# Tuning a minibinder against CheD, mutation by mutation

The surface that this binder covered on CheD, a probable chemoreceptor glutamine deamidase, consisted mostly of loops. They offered backbone groups for hydrogen bonding and exposed hydrophobic side chains, with some positive charge alongside.

Target sequence: MSQAVNVGISDMKIVNVPNGLISYALGSCVGICIIDKAAKIAGMAHIMLPYNNNSDKSNVFKYADTGIDEMIRQMERLGGLRSRMIAKIAGGAKMFDIKGSSTIGNIGERNVAATKETLQKLKIKLFAEDVGLNYGRTITFDSVTGNLTIKSFGKDLKVI

Starting minibinder, 77 residues: SKEEELLFSTAVEKKDFEKVLEYVGEKYKAKLVKISYRIVDGKDVFHYKYESENGILNLYAIPDGDDIFVSVFFRRR

Predicted starting complex, target first:
Amino acid sequence: MSQAVNVGISDMKIVNVPNGLISYALGSCVGICIIDKAAKIAGMAHIMLPYNNNSDKSNVFKYADTGIDEMIRQMERLGGLRSRMIAKIAGGAKMFDIKGSSTIGNIGERNVAATKETLQKLKIKLFAEDVGLNYGRTITFDSVTGNLTIKSFGKDLKVI
Amino acid sequence: SKEEELLFSTAVEKKDFEKVLEYVGEKYKAKLVKISYRIVDGKDVFHYKYESENGILNLYAIPDGDDIFVSVFFRRR
């Protein structure tokens, strides 16, 4: 895959086959990858926080709940069907072990929980995950195969 | 050329930001050498430049309410 579209923080991209999606160095953030093989489209969202509790409309992709919902809606406008969509997720690491700061330490866990809850509420099947732990991940999502490749410093590549 | 690699991105609460700056210096064995500030597209963007034996770390901090979005880039020397 030679043409991967970059998905930055609090952003979302949808691509057509055969283009891929890449998001670099996920820390506590979660990368949510959704594919509809029959519609030949794939999407990736890079969310930072679990829930849009204050109805922030400036960027819905900052949050798992509003970000996933909007990505799915846009995929539907492109011919996607929720019954065919599958999701794979990665990220949500605990990157900081700082004394006296439990809030930093658990935002990754909260992001993963919100992501899973949102996918379940929207009836999108979660096929695979590589979440938590204590290192950053770079992820590449292949729109042809539906494979999610995970690269982390000092670790073997993982394909889910 | 030596292009920048994004090491990670995350959100932290403002009260914890100074701890993040110290942690990044310790984890990557890097010394903070410059702080700068710009407004980009109406957002405050703070840039924390660190130097290490192996290259430069550029930390960008974008405040948003009680949160700060942090991105850390590395450029090999």

All structures and binding effects described here were predicted by computation, not measured.

In the starting design, the binder's first strand lay along the target loop from Tyr24 to Ser28. That strand and the first helix both touched target Phe96, while the fourth and fifth strands reached target Lys62. Each variant was made from, and compared with, the best design so far, called the reference.

## 1. L6K+V20F

As a variant of the starting design, L6K+V20F was a weaker predicted binder. Binder Leu6, in the first strand, had rested against target Tyr24 and Ala25, and Val20, in the first helix, against target Phe96. The variant could not be placed reliably, so its contacts were unknown. A phenylalanine may have crowded Phe96, but its effect could not be separated from that of the lysine.

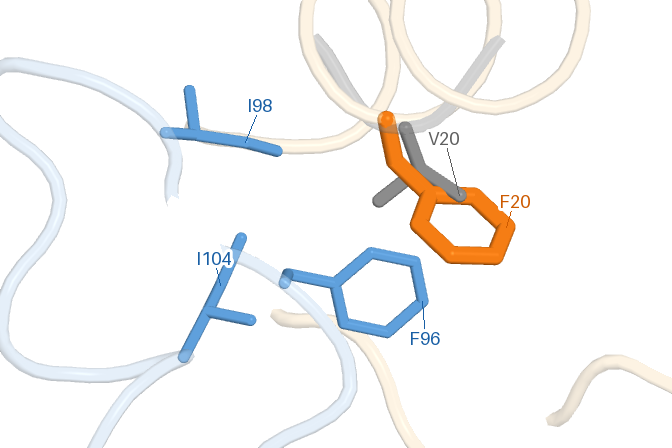
V20F, with the variant laid onto the earlier design's pose, showing the old side chain in gray, the new one in orange and target Phe96, Ile98 and Ile104 in blue. Throughout, dashed lines are the polar contacts of just the one model drawn; some don't hold up in repeat predictions, and the text doesn't count them.

## 2. T10A+N54K

When T10A+N54K was introduced, predicted binding improved greatly. In the binder's first strand, Ala10 gave up threonine's hydrogen bond to target Ser28 but still touched Phe96. Binder Ala11 now reached target Ile107, Glu13 formed a salt bridge with target Arg110, and Phe69 met target Leu49.

The smaller side chain may have let the strand settle more closely. Binder position 54, in a loop, made no lasting contact before or after, although a contribution could not be excluded. Both mutations entered the reference.

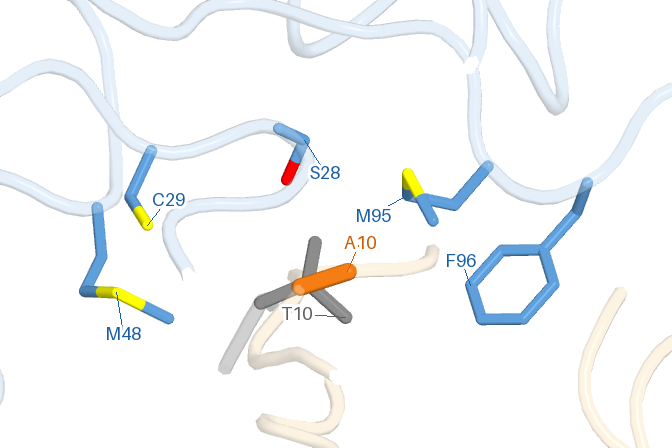
T10A among target Ser28, Cys29, Met48, Met95 and Phe96.

## 3. V24I

With V24I, the binder was predicted to hold the target more avidly, and the mutation was carried forward. Both valine and isoleucine at this first-helix position only grazed target Phe96, so the contacts did not explain the gain. Isoleucine's extra carbon may have improved packing within the binder.

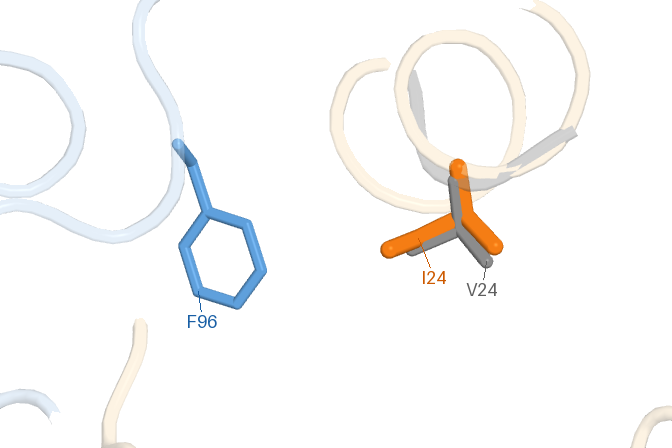
V24I beside target Phe96.

## 4. F8Y

F8Y was expected to leave binding about as it was, and the reference kept Phe8. In the binder's first strand, either ring lay against target Met95 and Phe96. Tyrosine preserved the aromatic face, and its hydroxyl apparently added little.

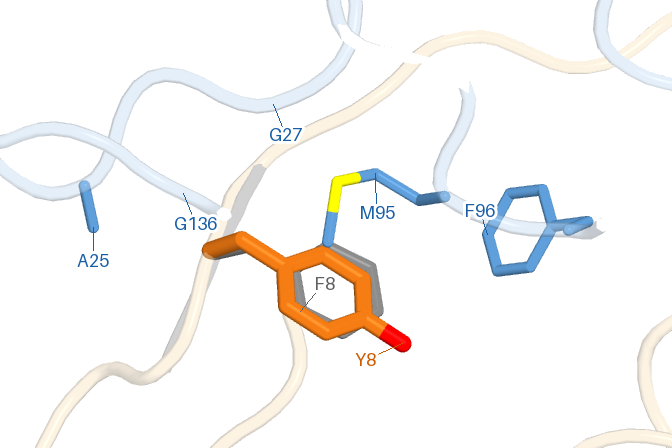
F8Y with target Ala25, Gly27, Met95, Phe96 and Gly136.

## 5. A10T+A11Y

As a variant of the reference, A10T+A11Y was a far weaker binder in the prediction. Binder Ala10 had touched target Phe96, while Ala11 had touched target Ile107 and hydrogen-bonded through its backbone to Ser28. No dependable arrangement emerged for the variant. Enlarging neighbouring residues may have kept the strand from seating, though neither mutation could be blamed individually.

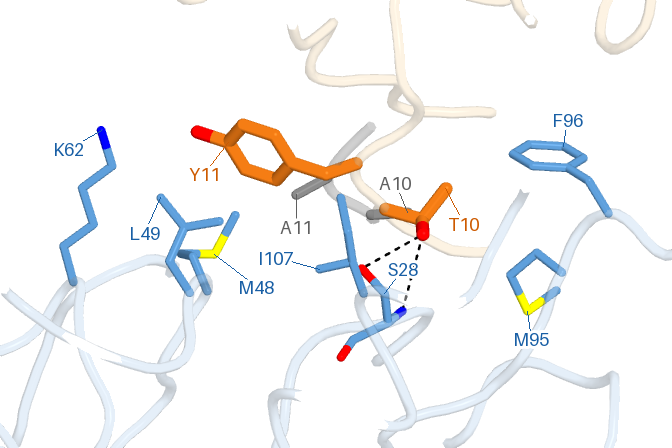
A10T+A11Y near target Ser28, Met48, Leu49, Phe96 and Ile107.

## 6. D16F

When D16F was introduced into the reference, computed binding declined sharply. Both side chains at this first-helix position touched target Ile104. The variant added contacts with target Met95, Phe96 and Ile98, while binder Asp64 stopped packing against target Lys62. These changes did not account for so large a decline, but they showed that added contacts need not mean a better design.

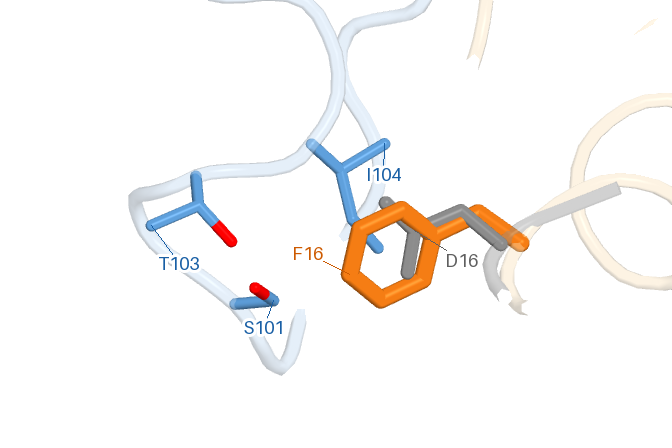
D16F beside target Ser101, Thr103 and Ile104.

## 7. L6E

With L6E, the binder was modelled to bind much as before, so Leu6 stayed. The leucine had touched target Ala25, whereas glutamate lay against target Phe153. Binder Leu7 and Ser9 picked up contacts with Ala25, and Glu13 lost its salt bridge to target Arg110. The gains and losses may have roughly cancelled.

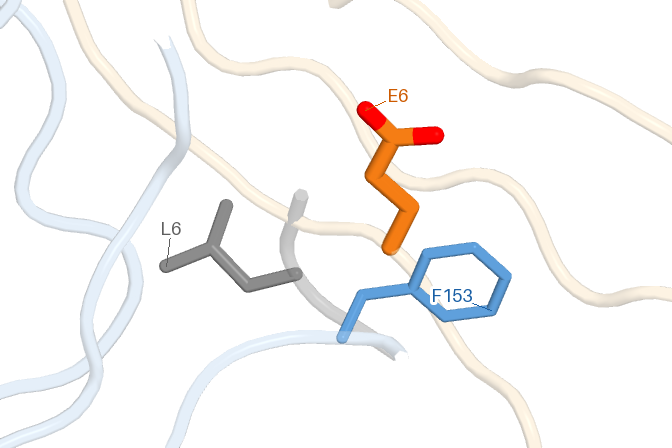
L6E near target Phe153, with the old binder laid onto the new pose.

## 8. S9D

S9D was expected to weaken binding. In the binder's first strand, Asp9 retained serine's backbone hydrogen bonds to target Ala25, Gly27 and Ser28, and added contact with target Ile9. Binder Asp64, however, no longer packed against target Lys62. A carboxylate is costly to remove from water, and placing one beside a hydrophobic residue may have outweighed the added contact.

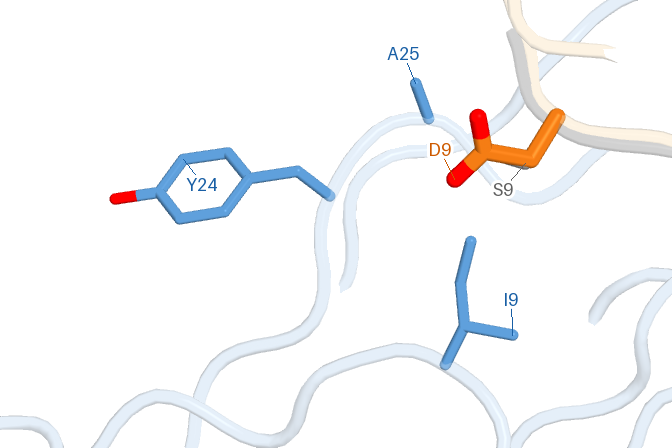
S9D with target Ile9, Tyr24 and Ala25.

## 9. F8I

The F8I variant was a much weaker predicted binder than the reference. Isoleucine still touched target Met95 and Phe96, but the strand suffered further along: binder Ser9 lost its backbone bond to target Ala25, and Ala11 lost its hold on target Ser28 and Ile107. A branched side chain apparently could not position the strand as the flat ring had.

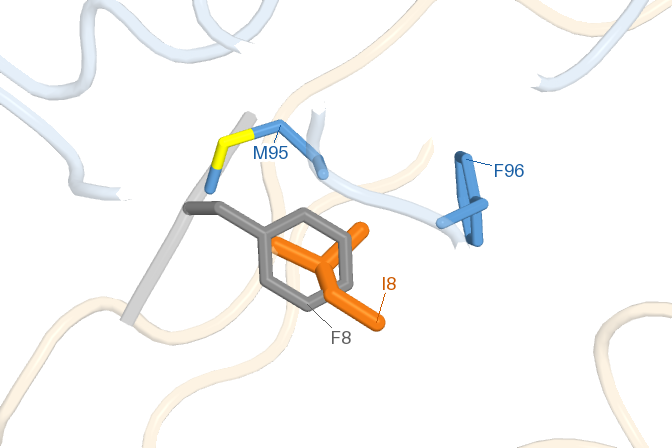
F8I against target Met95 and Phe96, with the old binder laid onto the new pose.

## 10. F8E+D64Y

Once F8E+D64Y was introduced, modelled binding fell steeply. Binder Glu8 put a charge against hydrophobic target Met95 and Phe96. In the fourth strand, Tyr64 exchanged aspartate's salt bridge with target Lys62 for a backbone hydrogen bond to that residue and contact with target Met48. The binder shifted, and its Ser9 lost backbone bonds to target Ala25 and Gly27. Either mutation, or both, could have been responsible.

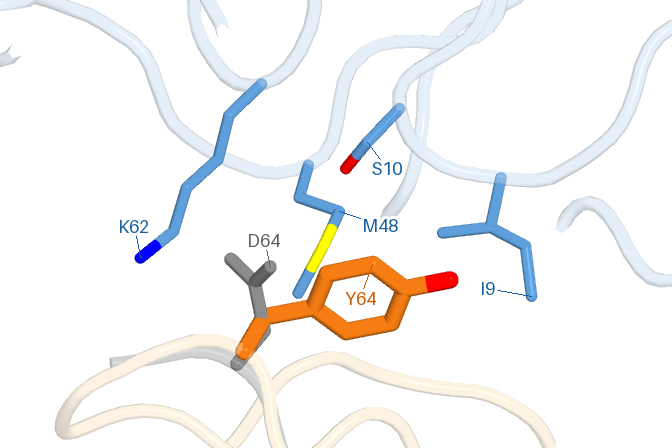
D64Y near target Ile9, Ser10, Met48 and Lys62, with the old binder laid onto the new pose.

## 11. F69Y

With F69Y, the binder was predicted to bind far less avidly. Phe69, in its fifth strand, had nestled against target Met48, Leu49 and Lys62. Tyrosine gained a hydrogen bond to Lys62 but lost Leu49, and binder Asp64 ceased to pack against Lys62. The hydroxyl tolerated at position 8 seemed here to draw the ring out of a better hydrophobic fit.

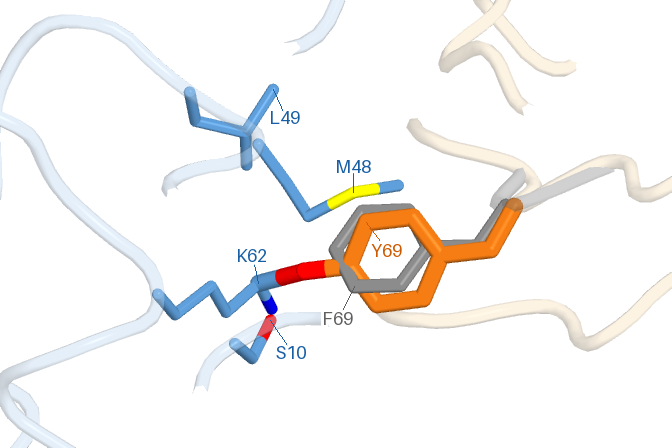
F69Y among target Ser10, Met48, Leu49 and Lys62.

## 12. L7V+A10T

L7V+A10T was expected to weaken binding severely. Binder position 7, in the first strand, only brushed target Ala25 with either side chain. Thr10 hydrogen-bonded to target Ser28 again, but binder Ala11 lost target Ile107, and Asp64 lost its packing against target Lys62. This partial reversal of variant 2 cast suspicion on threonine's bulk, although position 10 had never been changed alone.

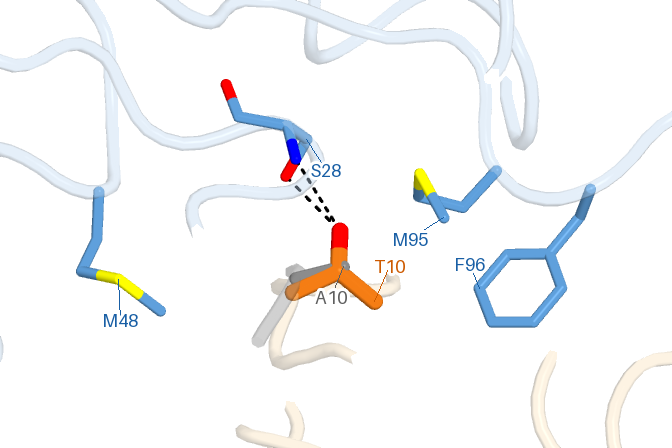
A10T with target Ser28, Met48, Met95 and Phe96.

## 13. L6V+A10L

As a variant of the reference, L6V+A10L was computed to be a far weaker binder. Binder Leu6 had touched target Ala25 and Ala10 had touched target Phe96, but the variant's placement was too uncertain to assign new contacts. Since position 6 had tolerated glutamate, crowding by Leu10 was the likelier, though unproven, cause.

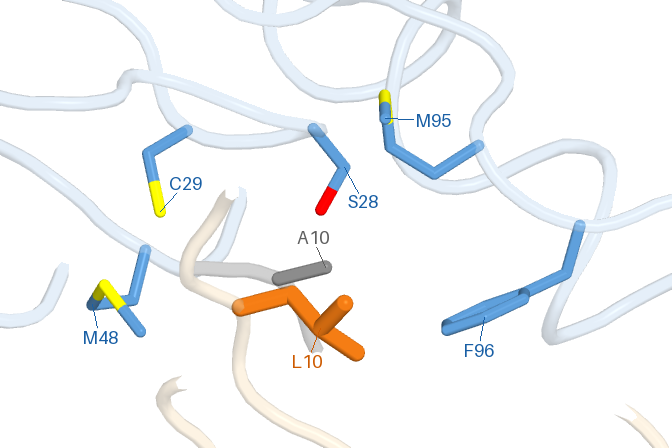
A10L among target Ser28, Cys29, Met48, Met95 and Phe96.

## 14. S9Q

When S9Q was introduced, predicted binding improved, and the variant became the reference. Binder Gln9 kept the backbone bonds to target Ala25, Gly27 and Ser28, while its side chain lay against target Ile9 and hydrogen-bonded to the backbone of target Tyr24. Aspartate had also reached Ile9, so the advantage probably came from glutamine's longer, neutral side chain, whose amide can donate a hydrogen bond.

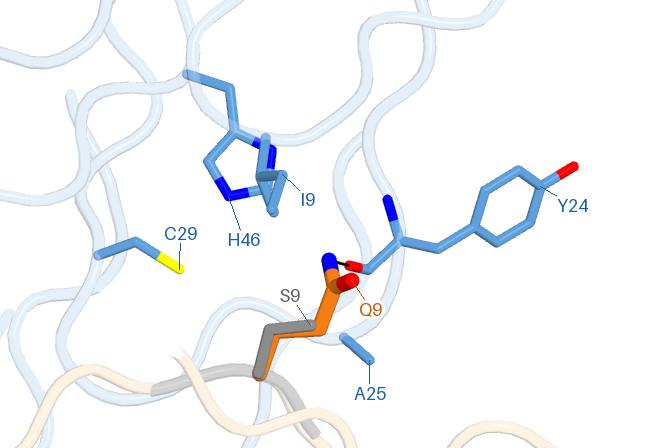
S9Q with target Ile9, Tyr24, Ala25, Cys29 and His46.

## 15. F8V

With F8V, the modelled binder held the target much less avidly. Valine kept contact with target Met95 but not Phe96, and binder Asp67 lost target Leu49. New contacts from binder Val12 and Lys19 to target Phe96 and Ile98 evidently did not compensate. As with isoleucine, hydrophobicity alone seemed insufficient.

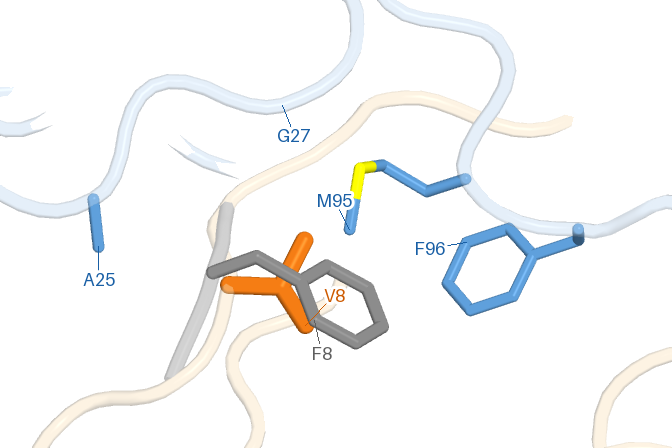
F8V near target Ala25, Gly27, Met95 and Phe96.

## 16. F8H

F8H was expected to weaken binding greatly. Histidine touched target Phe96 but hydrogen-bonded to the backbone of Met95 instead of packing against that residue. The binder moved, its Glu3 and Glu5 meeting target Phe153, and Gln9 lost its links to target Ile9, Tyr24 and Ala25. The smaller, more polar ring may have favored a placement that suited the rest of the strand poorly.

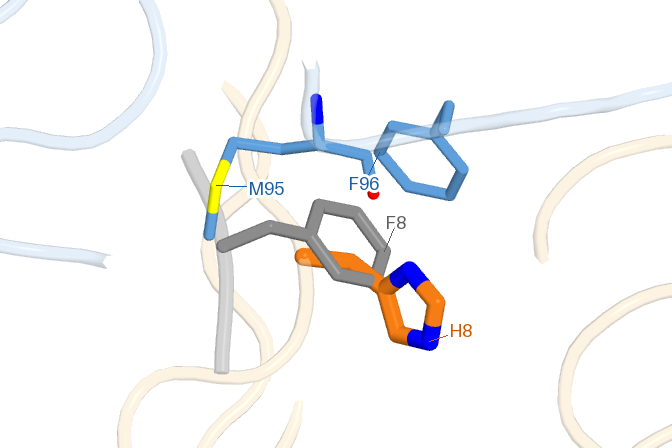
F8H beside target Met95 and Phe96, with the old binder laid onto the new pose.

## 17. Q9K+I24Y

The Q9K+I24Y variant was a far weaker predicted binder than the reference. Binder Lys9 still touched target Ile9 but lacked the hydrogen bonds to target Tyr24 and Ser28. In the helix, the binder's new Tyr24 lay against target Phe96, which isoleucine had only skimmed, and bonded to the backbone of target Met95. The cost could have come from lysine's charge and lost bonds, tyrosine's bulk, or both.

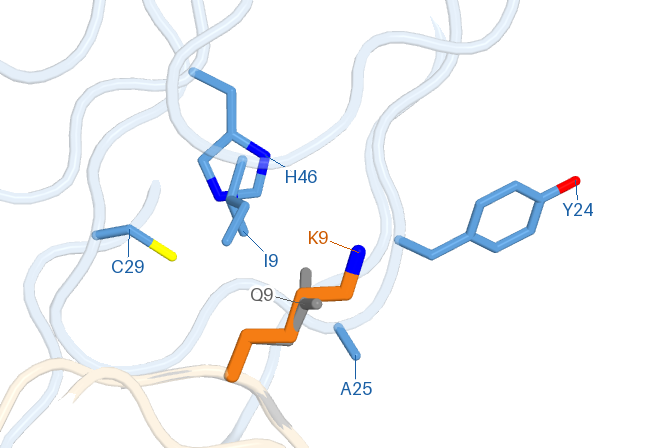
Q9K with target Ile9, Tyr24, Ala25, Cys29 and His46.

## The resulting design and what CheD asks of a binder

The best design carried S9Q+T10A+V24I+N54K. It had a confidently modelled interface and was predicted to bind far better than the start.

Final sequence: SKEEELLFQAAVEKKDFEKVLEYIGEKYKAKLVKISYRIVDGKDVFHYKYESEKGILNLYAIPDGDDIFVSVFFRRR

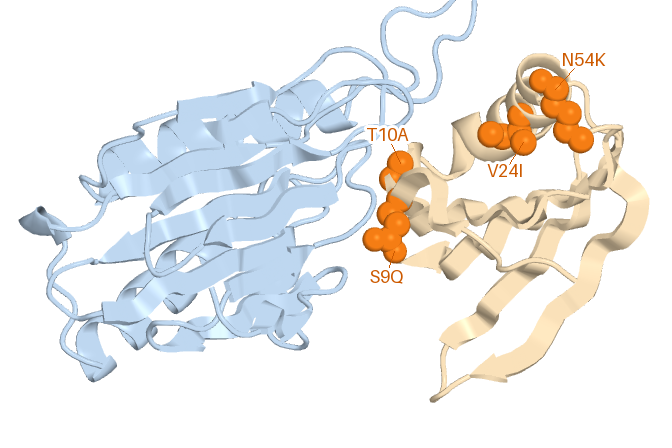
The whole final complex, with the target in pale blue, the binder in pale orange and the side chains that differ from the start as orange spheres.

The predictions favored a first strand whose backbone paired with target Ala25, Gly27 and Ser28. Binder position 8 needed a six-membered aromatic ring, phenylalanine or tyrosine, against target Met95 and Phe96. Position 9 did best with glutamine, which reached target Ile9 and the backbone of Tyr24. Alanine was favored at binder positions 10 and 11, although that evidence came only from paired mutations.

Beyond this strand, the predictions preferred aspartate to phenylalanine at binder position 16, isoleucine to valine at 24, and phenylalanine to tyrosine at 69, against target Met48 and Leu49. The best design also set binder Val20 and Tyr23 against target Phe96, and paired Glu13 and Asp64 with target Arg110 and Lys62, though none of these positions was mutated alone.

The predictions disfavored isoleucine, valine or histidine at position 8, aspartate at 9 and, less certainly, lysine at 9 or added bulk at 10 and 11. A new hydrogen bond or hydrophobic contact was generally a poor trade when it disturbed the strand's pairing or the packing already in place.